# Side-chain replacements in a minibinder against a YceI-like protein

The target was a lipid/polyisoprenoid-binding YceI-like domain-containing protein from Hydrogenimonas.

Target sequence: MRAMVMGVMVATALFAGECRYSVKDIGVAWSAYKTPLRVAVGGTFHGIKLQARPDQTVDALLEGAHVTIDTATIYSKNRARDAKLVKFFFDVQGVKTISAEIKSLHKDIADVEIEMNGISKTIPMKLVREENRIEAEGYLDLGDFEMLPALQSINKACYDLHKGKTWQDIKITFEIETKKRCQ

Starting binder: DDDDDRSRRFEQYLIRRAERRLEDFRRDGGNAEDRREYLRQIEDVRRHFRNPGLLREFDRIRDELRRAP

Co-folded model of the target and the binder:
């Protein structure tokens, strides 16, 4: 009778499922605030590479996850604007890639290190957590990355399209879709 | 509480950015259109504030921008 009780406890432990999370998809959205026509200019990037090792929790999956963005793949739903952004914003300062690393995840805030123009800054980002998705929203100051010359260049080049001035504040959103697999 | 500290840091980060924009507006001699856009941006991020003291500090910057020459 004592052996049967021990056998049940061992069998239960052997069948405890382990779940692993992996990244299914990642997107990056940007929105630039501008004047005078009250239209935000926004878009995404098509060329995004993500390094994230599957792990037992979403937080463990995403802490230390490394994102690389090819700036030549910027997409604003306007081919002429995309070409001007590459030529007159990114290329003016030789910014071929933007990278990001999630340094820490907490309930409602992530600390995200962003590297752009050879400068790294850790930005606090607001988290929205859903079953299969995490969204992180934050705000960048282009001046912190010494990108004001690029901003001036794109503002000059895009004056007719925007009829105004793009500000140095950029809203950025990371969207990560996860997949859970249990054995 | 660590989550409260993180939320306060996020709100302080938003305040620091608003202060930079007010300083830029004052330095660059911004016009009424620039003021309106900054006020729109300030209102957009205002929804993130949960700390009453930090919200009052943020609103003070907004009011300074409204009055800036």
């Amino acid at each position: 009778m004592r052996a049967m009780v021990m056998g049940v406890m061992v069998a239960t432990a052997l069948f405890a499922g382990e779940c692993r999370y992996s990244v299914k998809d990642i997107g990056v959205a940007w929105s630039a605030y501008k004047t005078p026509l009250r239209v935000a200019v926004g878009g995404t990037f098509h060329g995004i590479k993500l390094q994230a090792r599957p792990d037992q929790t979403v937080d463990a999956l995403l802490e230390g996850a490394h994102v690389t963005i090819d700036t030549a793949t910027i997409y604003s739903k306007n081919r002429a604007r995309d070409a001007k952004l590459v030529k007159f914003f990114f290329d003016v300062q030789g910014v071929k890639t933007i990278s990001a690393e999630i340094k820490s995840l907490h309930k409602d805030i992530a600390d995200v290190e962003i590297e752009m123009n050879g400068i790294s800054k850790t930005i606090p980002m607001k988290l929205v957590r859903e079953e299969n998705r995490i969204e992180a929203e934050g705000y960048l100051d282009l001046g912190d990355f010494e990108m004001l010359p690029a901003l001036q260049s794109i503002n000059k080049a895009c004056y007719d399209l925007h009829k105004g001035k793009t500000w140095q504040d950029i809203k950025i959103t990371f969207e990560i879709e996860t997949k859970k697999r249990c054995q | 509480d660590d989550d409260d500290d993180r939320s306060r840091r996020f709100e302080q980060y938003l305040i620091r950015r608003a202060e930079r924009r007010l300083e830029d507006f004052r330095r660059d001699g911004g016009n009424a259109e620039d003021r309106r856009e900054y006020l729109r941006q300030i209102e957009d991020v205002r929804r993130h504030f949960r700390n009453p003291g930090l919200l009052r500090e943020f609103d003070r910057i907004r009011d300074e921008l409204r009055r800036a020459p």

Binding was never measured, and every structure and outcome described here was a computational prediction.

## R36A

The R36A mutant was predicted to bind about as well as the starting design, which remained the incumbent, or best design so far. R36, in the binder's second helix, had no consistent contact with the target, and alanine only grazed target R38. Binder D3 newly packed against target K107, but little seemed to depend on the arginine.

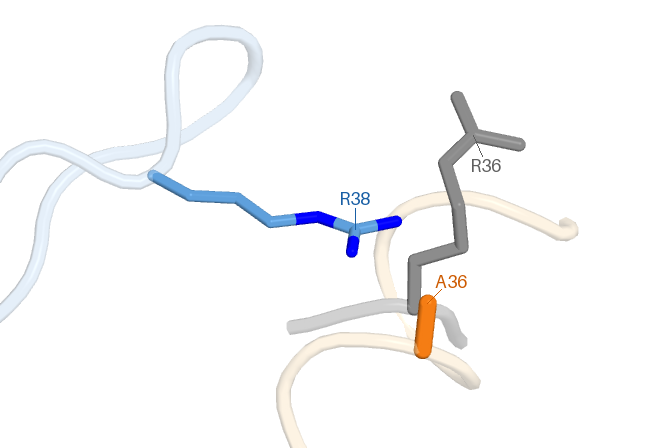
R36A near target R38, with the old side chain in gray, the new one in orange and the target in blue. The close-ups each come from a single predicted structure, whose polar contacts are dashed; only those that persist from model to model count as bonds in the text.

## Y38H

Replacing Y38 with histidine made no real difference in the prediction, so the incumbent stayed. Both rings packed against target W167 from the second helix, suggesting that the smaller one was enough. A new salt bridge between binder D34 and target K165 brought no clear benefit.

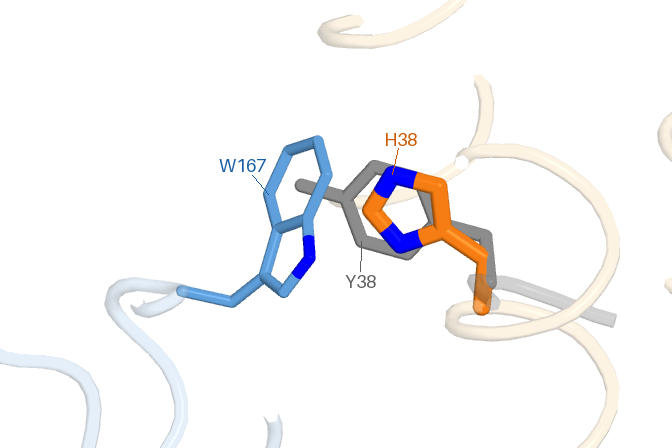
Y38H beside target W167.

## Q41E

Q41E was expected to hurt binding and was dropped. Like glutamine, glutamate packed on target Y33 from the second helix, but it placed a negative charge near target D169. Repulsion probably unsettled the area: binder R21 lost its salt bridge to target D141, and binder D34 left target W167.

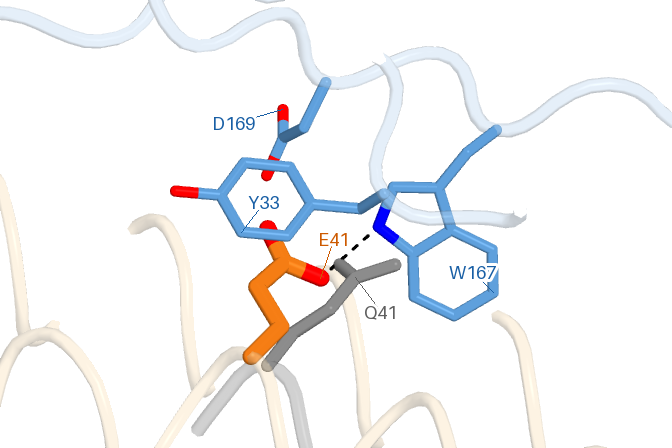
Q41E with target Y33, W167 and D169.

## R17H

The R17H mutant came out behind the incumbent in the prediction. In the first helix, R17 had packed on target Y139 and formed a salt bridge with target D169. Histidine packed against target Y139, L140, D141 and D169, and hydrogen-bonded to D169 and the Y139 backbone.

Despite these contacts, the mutant lacked both the arginine's salt bridge and the one from binder R21 to target D141. A polar ring in this space may have interfered with the neighboring charge pairing.

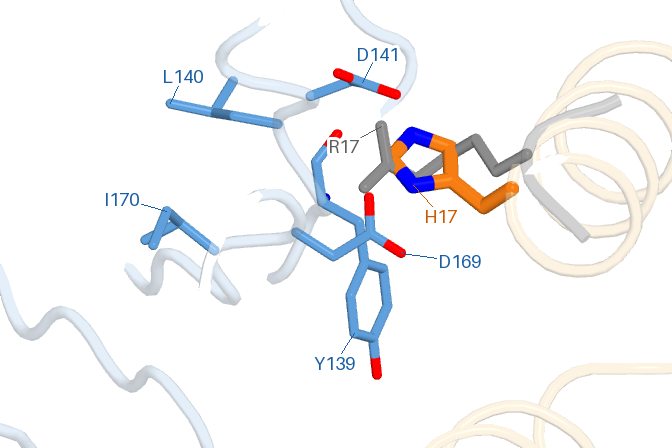
R17H among target Y139, L140, D141, D169 and I170.

## Q41N

With Q41N, predicted binding was essentially unchanged, and the incumbent was retained. The shorter amide still packed on target Y33. Elsewhere, binder D3 gained contact with target K107, while binder E33 lost touch with target P36. Tolerance of neutral asparagine supported the idea that glutamate's charge had been the problem here.

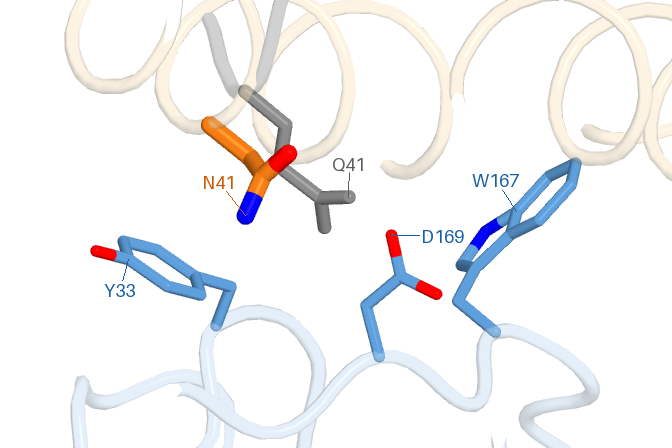
Q41N with target Y33, W167 and D169.

## F10L

F10L was predicted to bind far worse and was discarded. From the first helix, F10 had lain against target I109, P124, M125 and K126, a surface offering largely nonpolar packing. The mutant could not be placed on the target with confidence, so leucine's contacts were unknown. The broad aromatic ring probably covered this patch in a way that a smaller, branched side chain could not.

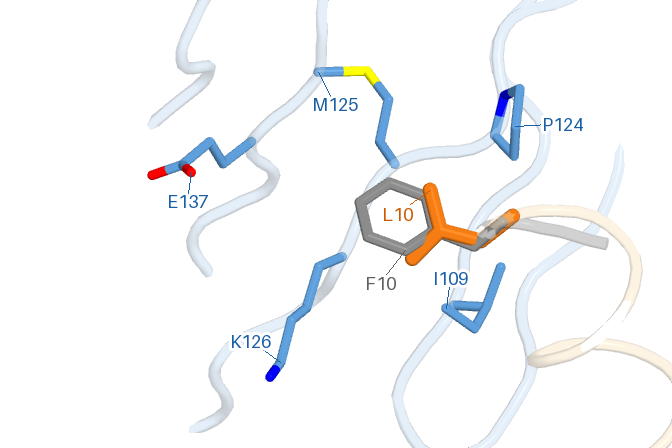
F10L with target I109, P124, M125, K126 and E137.

## R17L

The R17L mutant came out ahead in the prediction and became the incumbent. Leucine kept the packing on target Y139 while giving up the salt bridge to target D169. The second helix also engaged differently: binder D44 and H48 gained hydrogen bonds to Y139, D44 formed a salt bridge with target K171, and binder D34 left target W167.

A nonpolar side chain may have suited the tyrosine ring better than arginine or histidine did, while letting the second helix settle around it.

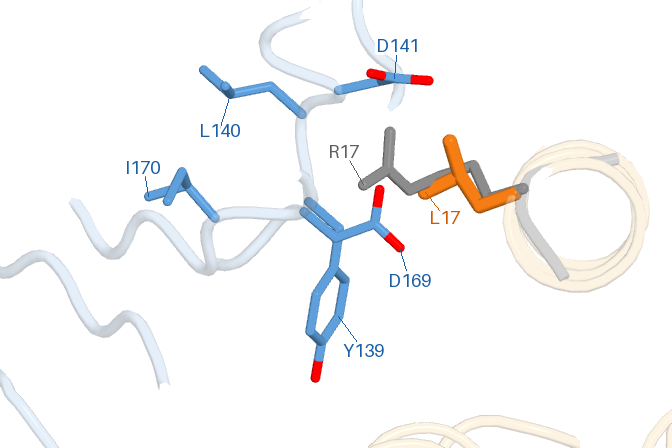
R17L among target Y139, L140, D141, D169 and I170.

## R20S

R20S was expected to hurt greatly and was not kept. R20 had reached from the first helix to form salt bridges with target D141, on a strand, and D144, in a helix. The serine mutant had no reliable bound arrangement. Short and neutral, serine presumably could neither reach these carboxylates nor balance their charge.

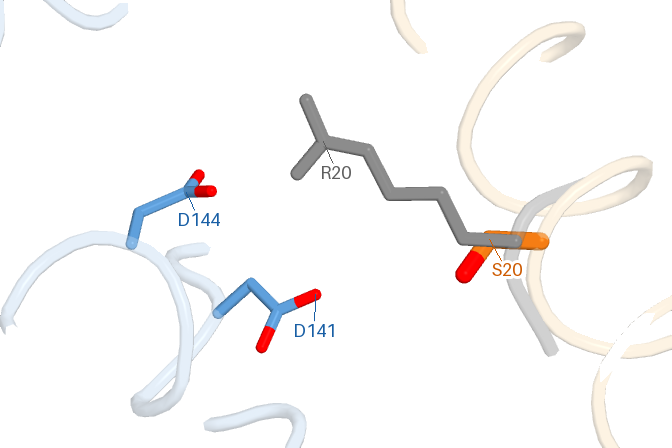
R20S near target D141 and D144.

## R21K

Lysine in place of R21 was predicted to bind worse, leaving the incumbent unchanged. This first-helix arginine had formed salt bridges with target D141 and D169 and packed against target W167, Q168 and D169. Lysine retained only the bridge to D169, and binder R36 now lay near the like-charged target R38. Positive charge alone was apparently insufficient: arginine's broad, flat guanidinium group could probably span the aspartates more easily than lysine's compact amine.

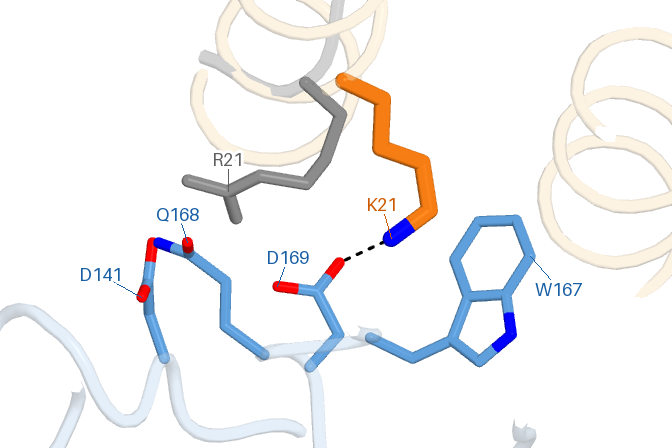
R21K with target D141, W167, Q168 and D169.

## R20L

The R20L mutant fell far behind in the prediction and was set aside. Arginine's salt bridges to target D141 and D144 were impossible for leucine, and no trustworthy pose emerged. Since leucine is bulkier than serine and favors helices, the shared result pointed to the missing positive charge as the likely cause.

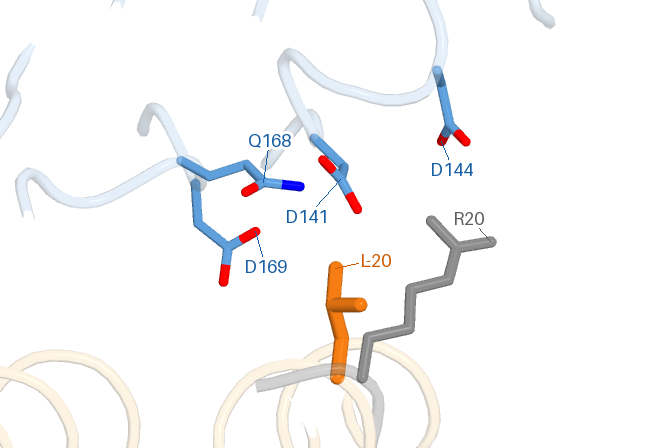
R20L, with the mutant laid onto the earlier design's pose, near target D141, D144, Q168 and D169.

## S7Y

S7Y was predicted to bind better, and this mutant, which also carried L17, took over as the incumbent. Early in the first helix, serine had only brushed target I109. Tyrosine packed against target D108, I109 and K126, probably extending the surface covered by binder F10. A large ring with a polar tip is a reasonable match for such a mix of hydrocarbon and charged groups.

Binder R6 lost its salt bridge to target D111, while binder R50 no longer sat near the like-charged target K126, which may also have contributed.

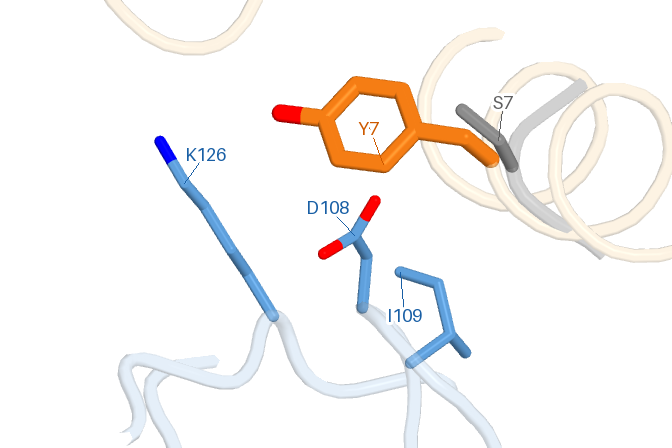
S7Y against target D108, I109 and K126.

## L17P

Proline at position 17 was expected to hurt severely, so L17 stayed. Leucine had packed on target Y139, whereas proline touched target D169 in a shifted pose. Binder R20 traded its salt bridge with target D144 for one with D169, and binder R21 lost target D141 and Q168. Proline lacks the backbone NH needed for helical hydrogen bonding and probably distorted the helix just before these arginines.

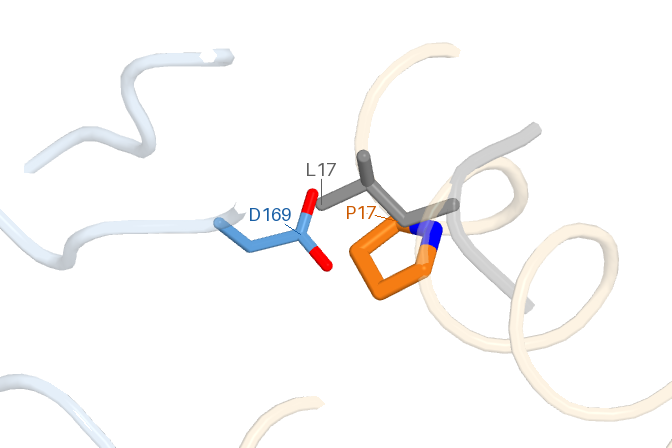
L17P near target D169, with the old binder laid onto the new pose.

## R6Q

The R6Q mutant finished level with the incumbent in the prediction and was not adopted. Glutamine preserved the first helix's packing on target H106 and I109 but lost arginine's hydrogen bond to H106. Neither that bond nor the charge appeared essential.

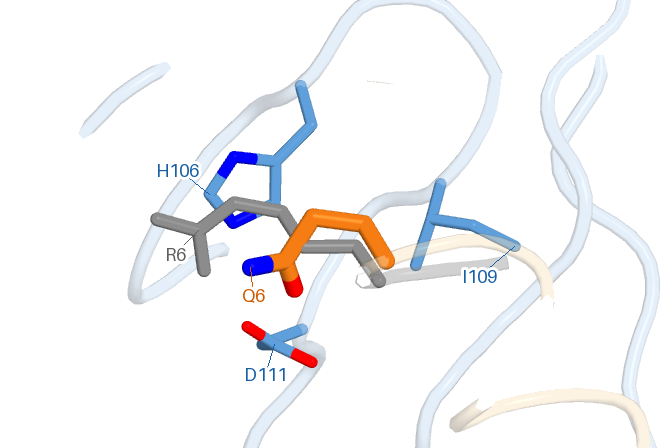
R6Q with target H106, I109 and D111.

## R20K

R20K was expected neither to help nor to hurt, and the incumbent kept its arginine. Lysine maintained the salt bridges to target D141 and D144. Gains elsewhere, including the return of binder R6's bridge to target D111, gave no clear advantage. Unlike position 21, position 20 seemed satisfied by either long, positive side chain.

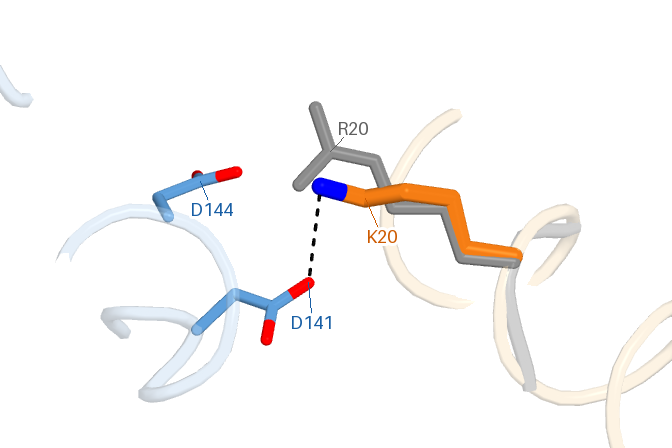
R20K with target D141 and D144.

## L17V

The L17V mutant was predicted to bind far worse and was rejected. Valine still packed on target Y139, but binder R20 lost its salt bridge to target D144, and binder R21 lost target D141 and Q168. New contacts with target K165 and W167 did not compensate. Being nonpolar was evidently not enough: valine is shorter than leucine, and its branching next to the backbone suits helices less well, so it may have misaligned the nearby arginines.

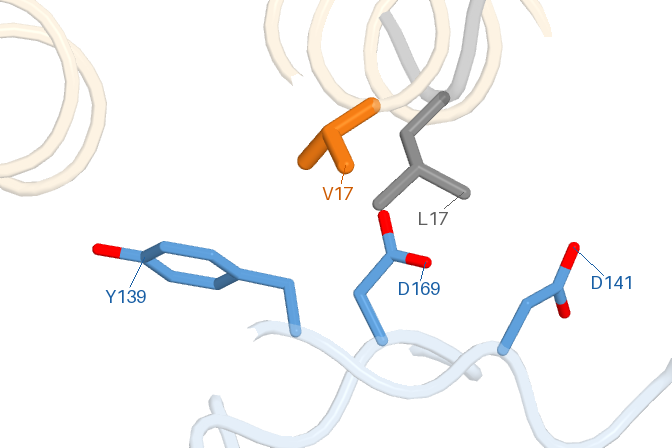
L17V with target Y139, D141 and D169.

## The final design

The best design carried R17L and S7Y. It came out far ahead of the starting binder in the prediction, with a confidently modelled interface.

Final binder: DDDDDRYRRFEQYLIRLAERRLEDFRRDGGNAEDRREYLRQIEDVRRHFRNPGLLREFDRIRDELRRAP

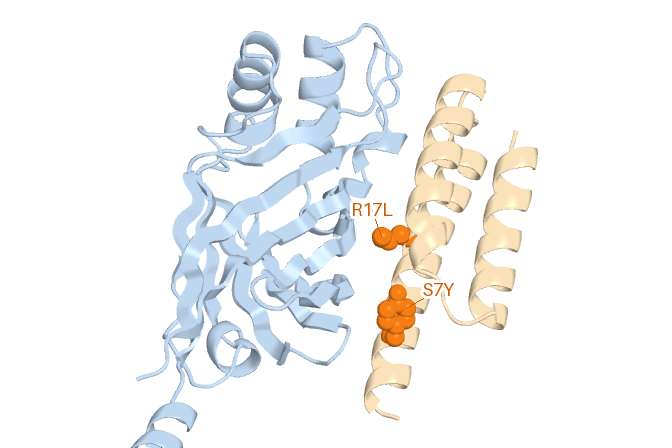
The final complex, with the target in pale blue, the binder in pale orange and the side chains that differ from the start as orange spheres.

## What the predictions favored

The first helix carried the most sensitive positions. Against the patch around target I109 and K126, the predictions favored aromatic rings: phenylalanine at binder position 10 and tyrosine at 7. Against target Y139, they favored leucine at 17. Binder Y13, L14, D44, V45 and H48 also contacted that tyrosine, though none was varied.

The target's acidic cluster called for a long, positive side chain at binder position 20, facing D141 and D144, and arginine at 21, bridging D141 and D169. Every mutant recorded as losing the bridge from position 21 to D141 was predicted to bind worse.

Binder positions 6, 36 and 38 tolerated the replacements tried, and 41 accepted either neutral amide. The predictions argued against a negative charge at 41, leucine at 10, neutral side chains at 20, lysine at 21, and histidine, valine or proline at 17.